# Side-chain replacements in a minibinder against a Legionella protein

The target was an aminoglycoside phosphotransferase domain-containing protein from Legionella.

Target sequence: MQFAEKSLNHPTVIDCLGNELTAKIKQHFNALAKFFPNENESHLVHADFDPANILVDKIADEWTITGVLDWEFAFSGSPLWDIANMLRYAHQMPSAFAASFIQGLSTQFVLPQDWEMTIYLLNLMSLLDCLTRSTKTTKPKQCADIITLINYFEEKINGGRL

Starting binder: QDIRFVTLPVDPGDPIIILVEIPGFLVLFFPSELTDEEKKDLIDQLNEFVAKIKADGSSLTSSEIRDRLEDELDKIEDEFGSKVRVFPLRVR

Computed backbone of the complex, before any changes:
């Protein structure tokens, strides 16, 4: 919440998104504050759950995940942060990806009620933070991708309120 | 050295996946927002890339293969942007 306010007041974010969208996002974060993760959760969170940090091997002619690397950003918090990262691009992938991930996750973790709203909000926060780091100067198509994703999650948050 | 294309899944309406296996990497391409013509262009580009890796074969170190992959992924990002989501997984 306070982290999101810092990003929404950042000049780069306002310049990229405009005042109207930035204000709308701020209103949604305030209105949906109850959906943010519980502060008392104390699970290991990777925080940089990127495909480049996943090891695989071909075992019995099947690809198998064999490891996860690069824990330098890890912290104690809600596992919904890593779930948000894993599902960030699910709308661009076959439907079986998200379904299989959730089914596998459910054997070890009970997803709280309204978890989908929580991961939309967490993705929006993460993308706003990415935007503050001036990605426009190094990879303009990546910056445009971040803006597109921000609009996608803002739409999901707005539609989920109905 | 196993360098292969695989298109998955085949259900109607589902987007395809392109898998590229090269030494040290499994690279997943999700071209769901590409037109059929753009998908053909991407596949042709990846076939050419794979052919170049095969041609240089055993003379390439793991570091050289990684550098070539990074260069190729930069070209794909420049050409297709966010219309193609790419996951380069490490193989060990």
């Amino acid at each position: 919440m306070q982290f999101a306010e810092k990003s929404l007041n950042h000049p780069t974010v306002i310049d990229c998104l405009g005042n109207e969208l930035t204000a709308k996002i701020k209103q949604h974060f305030n209105a949906l504050a109850k959906f943010f993760p519980n502060e008392n959760e104390s699970h290991l969170v990777h925080a940089d759950f990127d495909p480049a940090n996943i090891l695989v091997d071909k075992i019995a002619d099947e690809w198998t995940i064999t490891g996860v690397l690069d824990w330098e950003f890890a912290f104690s918090g809600s596992p919904l942060w890593d779930i948000a990262n894993m599902l960030r691009y699910a709308h661009q992938m076959p439907s079986a990806f998200a379904a299989s991930f959730i089914q596998g996750l459910s054997t070890q973790f009970v997803l709280p009620q309204d978890w989908e709203m929580t991961i939309y909000l967490l993705n929006l926060m993460s993308l706003l933070d990415c935007l503050t780091r001036s990605t426009k100067t190094t990879k303009p198509k990546q910056c445009a991708d971040i803006i597109t994703l921000i609009n996608y999650f803002e739409e999901k948050i707005n539609g989920g309120r109905l | 050295q196993d360098i292969r294309f695989v298109t998955l899944p085949v259900d109607p309406g589902d987007p395809i996946i392109i898998l590229v296996e090269i030494p040290g990497f499994l690279v997943l391409f999700f071209p769901s927002e590409l037109t059929d013509e753009e998908k053909k262009d991407l596949i042709d580009q990846l076939n050419e890339f794979v052919a170049k890796i095969k041609a240089d074969g055993s003379s390439l170190t793991s570091s050289e293969i990684r550098d070539r992959l990074e260069d190729e992924l930069d070209k794909i990002e420049d050409e297709f942007g966010s219309k193609v989501r790419v996951f380069p997984l490490r193989v060990r």

All structures and binding outcomes here were predicted by computer, not measured.

## Glu77 to Phe

Binder Glu77, in the second helix, grazed target Lys141 and Gln142. Replacing it with Phe left predicted binding unchanged, and the starting design remained the current lead. The ring packed against both residues, apparently to little advantage.

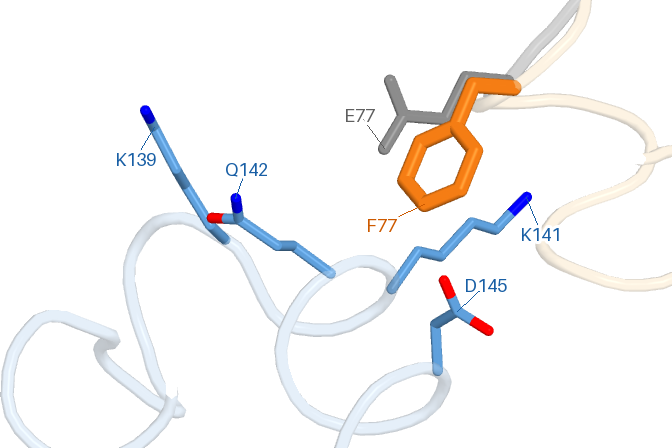
Glu77 to Phe beside target Lys139, Lys141, Gln142 and Asp145, with the old side chain gray, the new one orange and target residues blue. Dashes in these pictures mark polar contacts in a single prediction; the description keeps to bonds found in a majority of the models.

## Pro9 to Ile, Arg85 to Ile and Phe87 to Met

Binder loop residue Pro9 rested on target Pro94. On the fourth strand, Arg85 touched target Tyr89, hydrogen-bonded to Gln92 and formed a salt bridge with Asp145, while Phe87 contacted Pro51, Tyr89 and Met93. The candidate ranked lower and was dropped. It could not be placed reliably on the target. Losing arginine's polar bonds was a plausible cause, though not an isolated one.

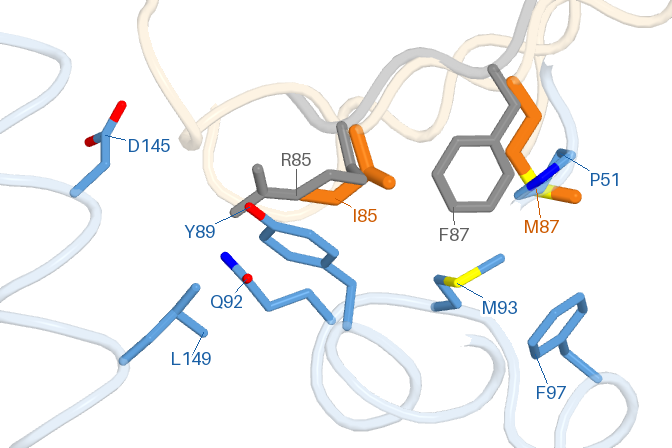
Arg85 to Ile and Phe87 to Met near target Pro51, Tyr89, Gln92, Met93 and Asp145.

## Ile17 to Thr

Binder Ile17, in a loop, lay against target Pro94. Threonine was predicted to strengthen binding, and this candidate became the current lead. Thr17 scarcely reached Pro94, but binder Val10 and Asp14 now packed there, and Asp14 hydrogen-bonded to the backbone of target Ser95. The smaller side chain may have let the loop settle closer.

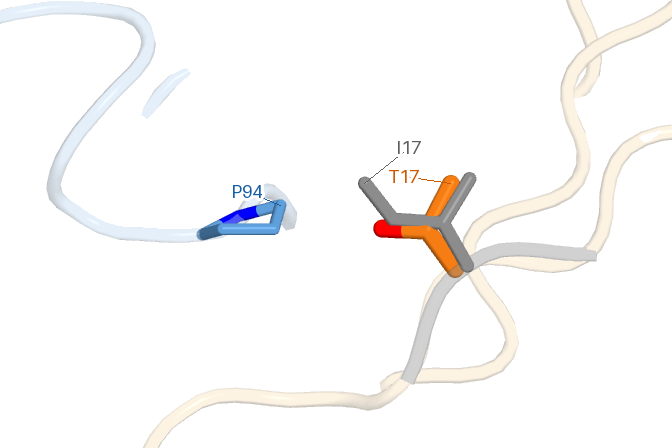
Ile17 to Thr beside target Pro94.

## Ser32 to Arg

Binder loop residue Ser32 touched target Gln92. The replacement was predicted to be neutral and was not kept. Arginine met the same partner, so its length and charge seemed to add little.

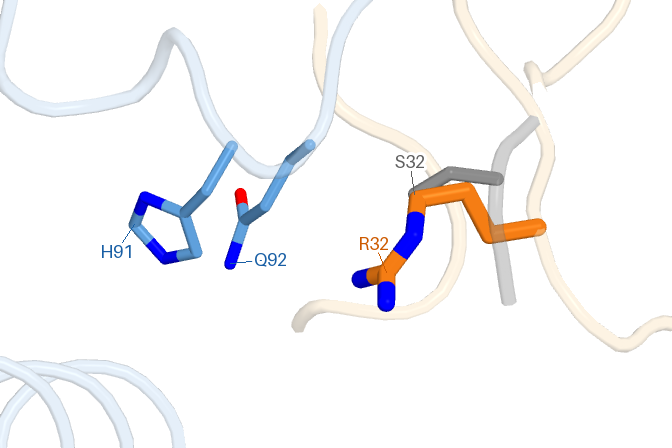
Ser32 to Arg near target His91 and Gln92.

## Asp14 to Glu, Ser32 to Arg, Glu77 to Trp and Pro88 to Arg

Binder Asp14 contacted target Pro94 and hydrogen-bonded to Ser95, Ser32 touched Gln92, Glu77 made a backbone hydrogen bond with Lys141, and Pro88 brushed Ala52. Predicted binding improved, and all four replacements were carried forward.

Glu14 still bonded to Ser95, Arg32 stayed against Gln92, and Trp77 packed on Lys141 and Asp145. Arg88 formed a backbone-to-backbone hydrogen bond with target Ala52, as binder Arg90 did with Ile54. Proline lacks an amide hydrogen, so replacing it may have extended the fourth strand's pairing with the target, although no replacement could be credited alone.

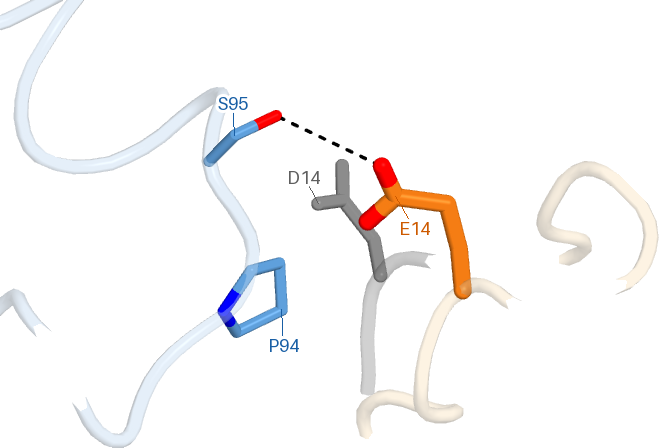
Asp14 to Glu beside target Pro94 and Ser95.

## Glu79 to Met, Gly81 to Ile, Phe87 to Tyr and Arg88 to Ile

Binder Glu79 and Gly81 lay at the edge of target Lys141. Phe87 sat among Pro51, Met93 and Phe97, and Arg88 paired with the Ala52 backbone. Predicted binding was much weaker, so the current lead stood. No dependable complex emerged. A hydroxyl may have suited the nonpolar patch poorly, or isoleucine may have strained the loop at position 81.

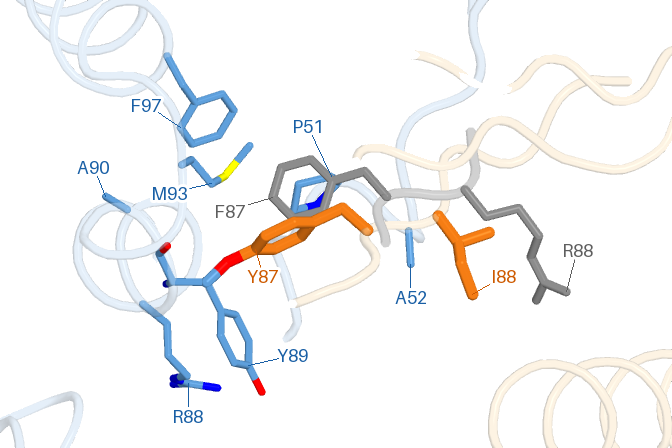
Phe87 to Tyr and Arg88 to Ile near target Pro51, Ala52, Tyr89, Met93 and Phe97.

## Arg4 to Asp

Binder Arg4, on the first strand, lay near the similarly charged target Lys58. Reversing its charge left predicted binding unchanged, and Arg4 stayed. Asp4 found no lasting partner, and any repulsion it relieved was probably minor.

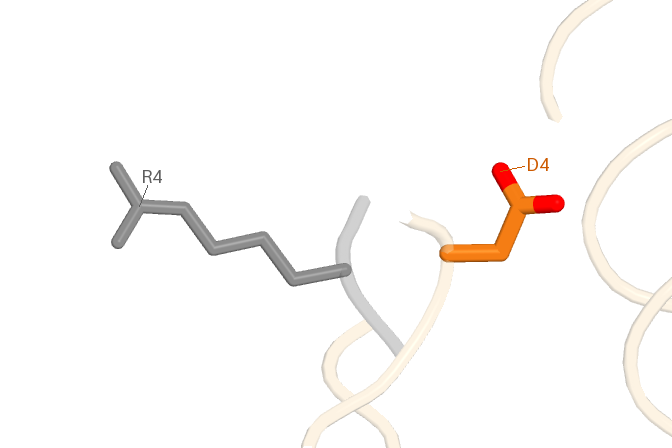
Arg4 to Asp, with the old binder laid onto the new pose and no target residue close enough to draw.

## Val10 to Asn, Glu79 to Lys and Phe87 to Met

Binder Val10 no longer held the target, Glu79 skimmed Lys141, and Phe87 contacted Pro51, Met93 and Phe97. This combination ranked higher and became the current lead. Met87 kept those hydrophobic partners, Asn10 made no stable contact, and Lys79 remained marginal. The contacts did not explain the gain, but Met87 alone now seemed an unlikely cause of the earlier loss with Ile9 and Ile85.

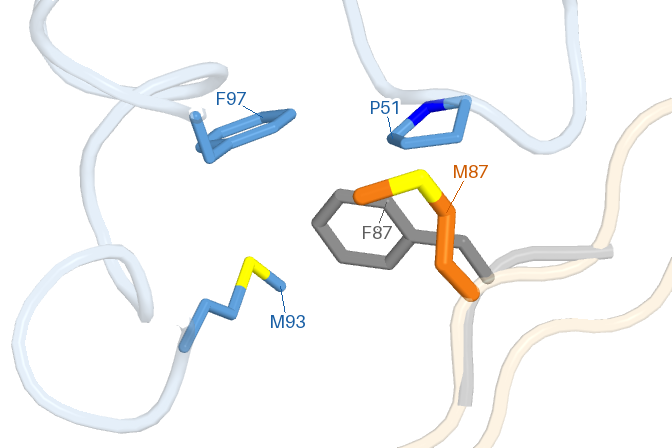
Phe87 to Met among target Pro51, Met93 and Phe97.

## Arg4 to Tyr, Glu14 to Tyr, Phe30 to Leu and Met87 to Gly

Binder Arg4 was near target Lys58, Glu14 bonded to Ser95, third-strand Phe30 covered Met93 and Pro94, and Met87 lay against Pro51, Met93 and Phe97. The set was predicted to be strongly deleterious and was discarded. Its binding position was uncertain. Shrinking both side chains around Met93 probably removed important packing.

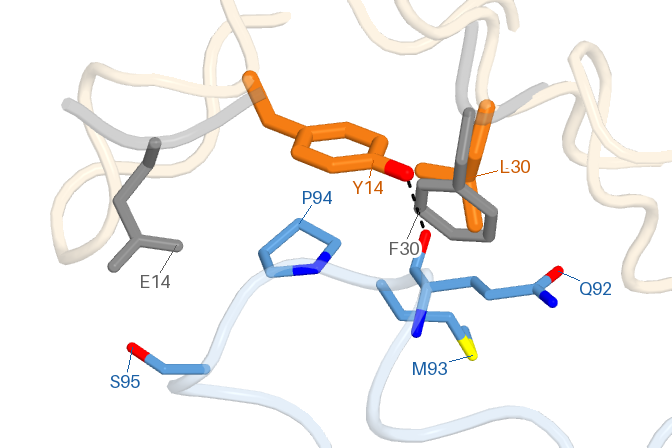
Glu14 to Tyr and Phe30 to Leu near target Gln92, Met93, Pro94 and Ser95.

## Phe5 to Ile and Ser82 to Asn

Binder Phe5 had no regular target partner, while loop residue Ser82 touched target Asp145. The pair was predicted to be beneficial and entered the current lead. Asn82 added a hydrogen bond to Asp145, perhaps because its amide reached farther than serine's hydroxyl. Ile5 stayed off the target, though an indirect contribution remained possible.

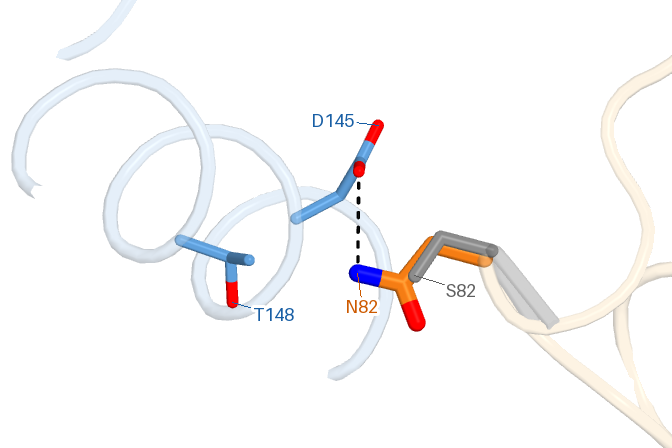
Ser82 to Asn beside target Asp145 and Thr148.

## Phe25 to Tyr, Lys39 to Leu and Ser58 to Asp

These binder residues, in the third strand, first helix and a loop, made no persistent target contact. The candidate ranked about level with the current lead and was set aside. The new side chains also stayed clear of the target, which probably explained the indifference.

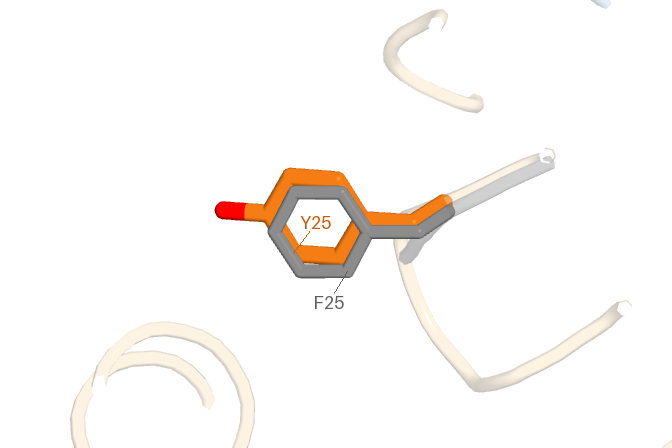
Phe25 to Tyr, with no target residue close enough to draw.

## Val6 to Glu, Thr7 to Val and Glu37 to Ala

Binder Val6 and Thr7, in the first strand, and Glu37, in the first helix, lacked stable target partners. Predicted binding was essentially unchanged, and none of the replacements was retained. None created a lasting contact.

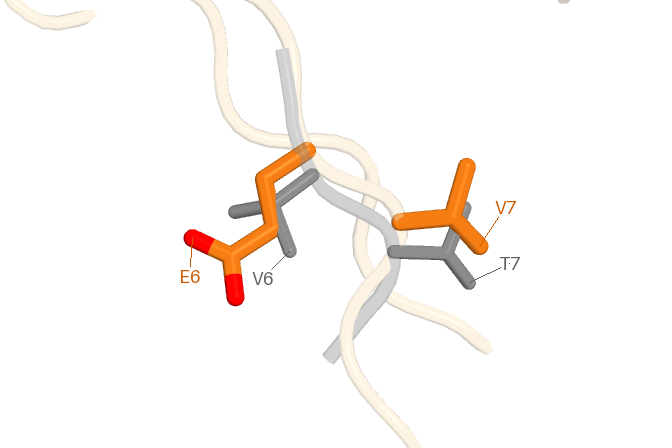
Val6 to Glu and Thr7 to Val, with no target residue within drawing range.

## Glu21 to Lys, Arg85 to Val, Met87 to Phe and Leu89 to Phe

Binder Glu21 formed a salt bridge with target Lys58 and touched Trp63, while Arg85 bonded to Gln92 and Asp145. Met87 contacted Pro51, Met93 and Phe97, and Leu89 rested on Ile54 and Val56. The candidate ranked far lower and was rejected.

Both phenylalanines kept their predecessors' partners, but Lys21 lost the salt bridge and Val85 lost arginine's polar bonds. As with Ile85, the result suggested that a nonpolar side chain served poorly opposite Asp145, although the other replacements may have contributed.

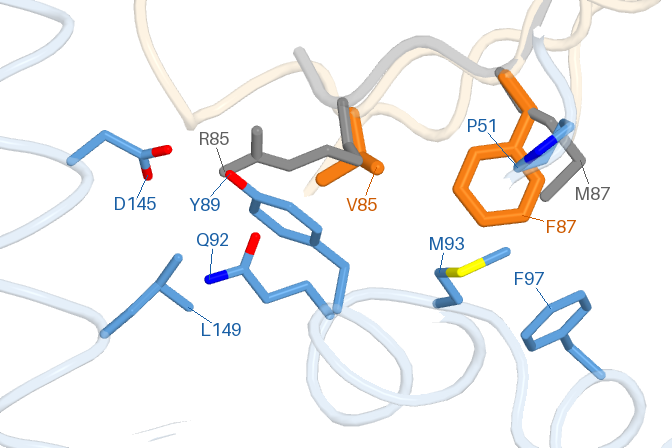
Arg85 to Val and Met87 to Phe near target Pro51, Tyr89, Gln92, Met93, Phe97 and Asp145.

## Phe30 to Arg

Binder Phe30 packed against target Met93 and Pro94. Arginine was predicted to weaken binding, so Phe30 was retained. Arg30 kept both partners and hydrogen-bonded to the Met93 backbone, but binder Glu14 lost its bonds to Ser95 and Pro15 left Met93. A charged side chain apparently suited this nonpolar surface less well and unsettled the neighboring loop.

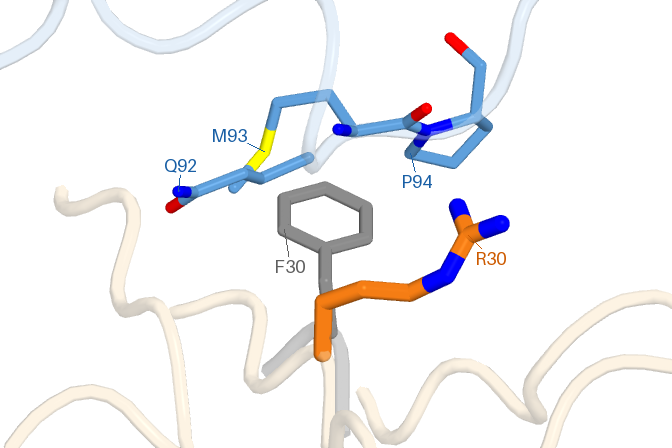
Phe30 to Arg beside target Gln92, Met93 and Pro94.

## Leu26 to His, Phe30 to Ala, Met87 to Arg and Leu89 to Ala

Binder Leu26 contacted target Val56 and Trp63, Phe30 covered Met93 and Pro94, Met87 met Pro51, Met93 and Phe97, and Leu89 touched Ile54 and Val56. Predicted binding was sharply reduced, and the current lead was kept. No trustworthy arrangement was found, probably because so much hydrophobic surface had been removed or made polar.

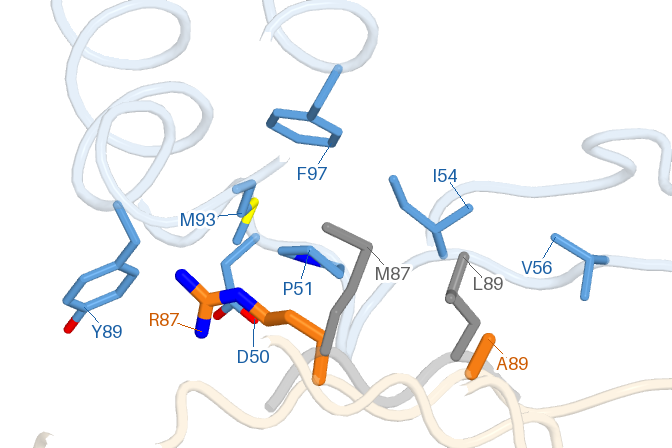
Met87 to Arg and Leu89 to Ala, laid onto the earlier design's pose near target Pro51, Ile54, Val56, Met93 and Phe97.

## Asp2 to Asn

Binder Asp2 only just reached target Lys58. The replacement was predicted to be neutral and was not adopted. Asn2 remained peripheral. Binder Glu21 lost its salt bridge with Lys58, suggesting that this bridge mattered little.

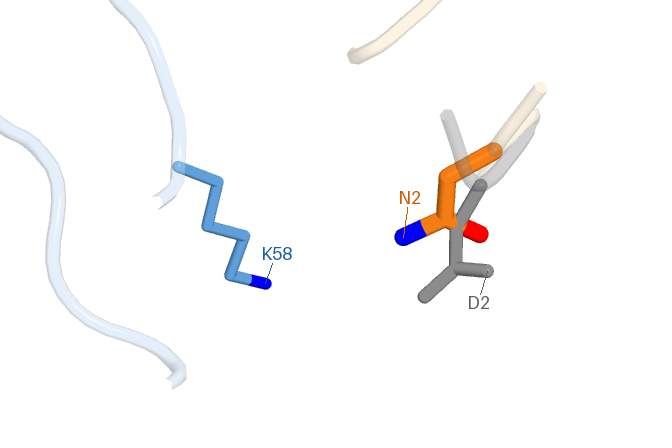
Asp2 to Asn near target Lys58.

## Leu28 to His

Binder Leu28, on the third strand, had no consistent target contact. With histidine, predicted binding was about the same, and Leu28 stayed. His28 gained no partner, and the Glu21 bridge again disappeared without evident cost.

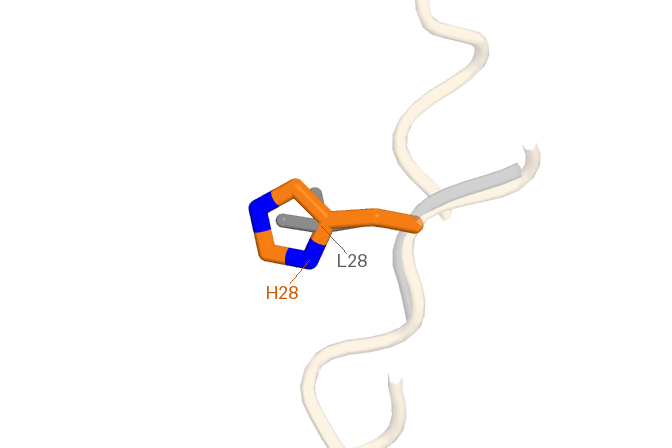
Leu28 to His, with no target residue near enough to draw.

## The resulting design

The best candidate carried Ile5, Asn10, Glu14, Thr17, Arg32, Trp77, Lys79, Asn82, Met87 and Arg88. Its predicted binding was far stronger than the starting design's, and its interface was modelled with confidence.

Final binder: QDIRIVTLPNDPGEPITILVEIPGFLVLFFPRELTDEEKKDLIDQLNEFVAKIKADGSSLTSSEIRDRLEDELDKIWDKFGNKVRVMRLRVR

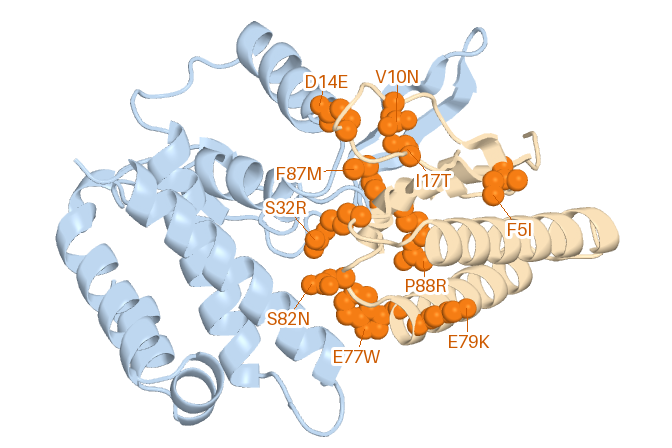
The final complex, with the target pale blue, the binder pale orange and side chains differing from the start as orange spheres.

## What the target wants

The predictions favored a binder strand, through residues 88, 90 and 92, pairing with the backbone of target Ala52, Ile54 and Val56. Around it, they favored substantial hydrophobic side chains: Met or Phe at 87 against target Pro51, Met93 and Phe97, Phe30 over Met93 and Pro94, and Leu26, Leu89 and Val91 along Ile54, Val56 and Trp63.

At the polar margins, the favored design set Arg85 and Asn82 against target Asp145 and an acidic residue at 14 against Ser95, with Thr preferred to Ile at 17. Binder Arg90 also formed a salt bridge with target Asp70, though it was never varied.

The predictions argued against arginine at 30 and, less directly because replacements came in groups, against proline at 88, nonpolar residues at 85, and small or charged residues in the hydrophobic contacts. Charge pairing with target Lys58 appeared to offer little.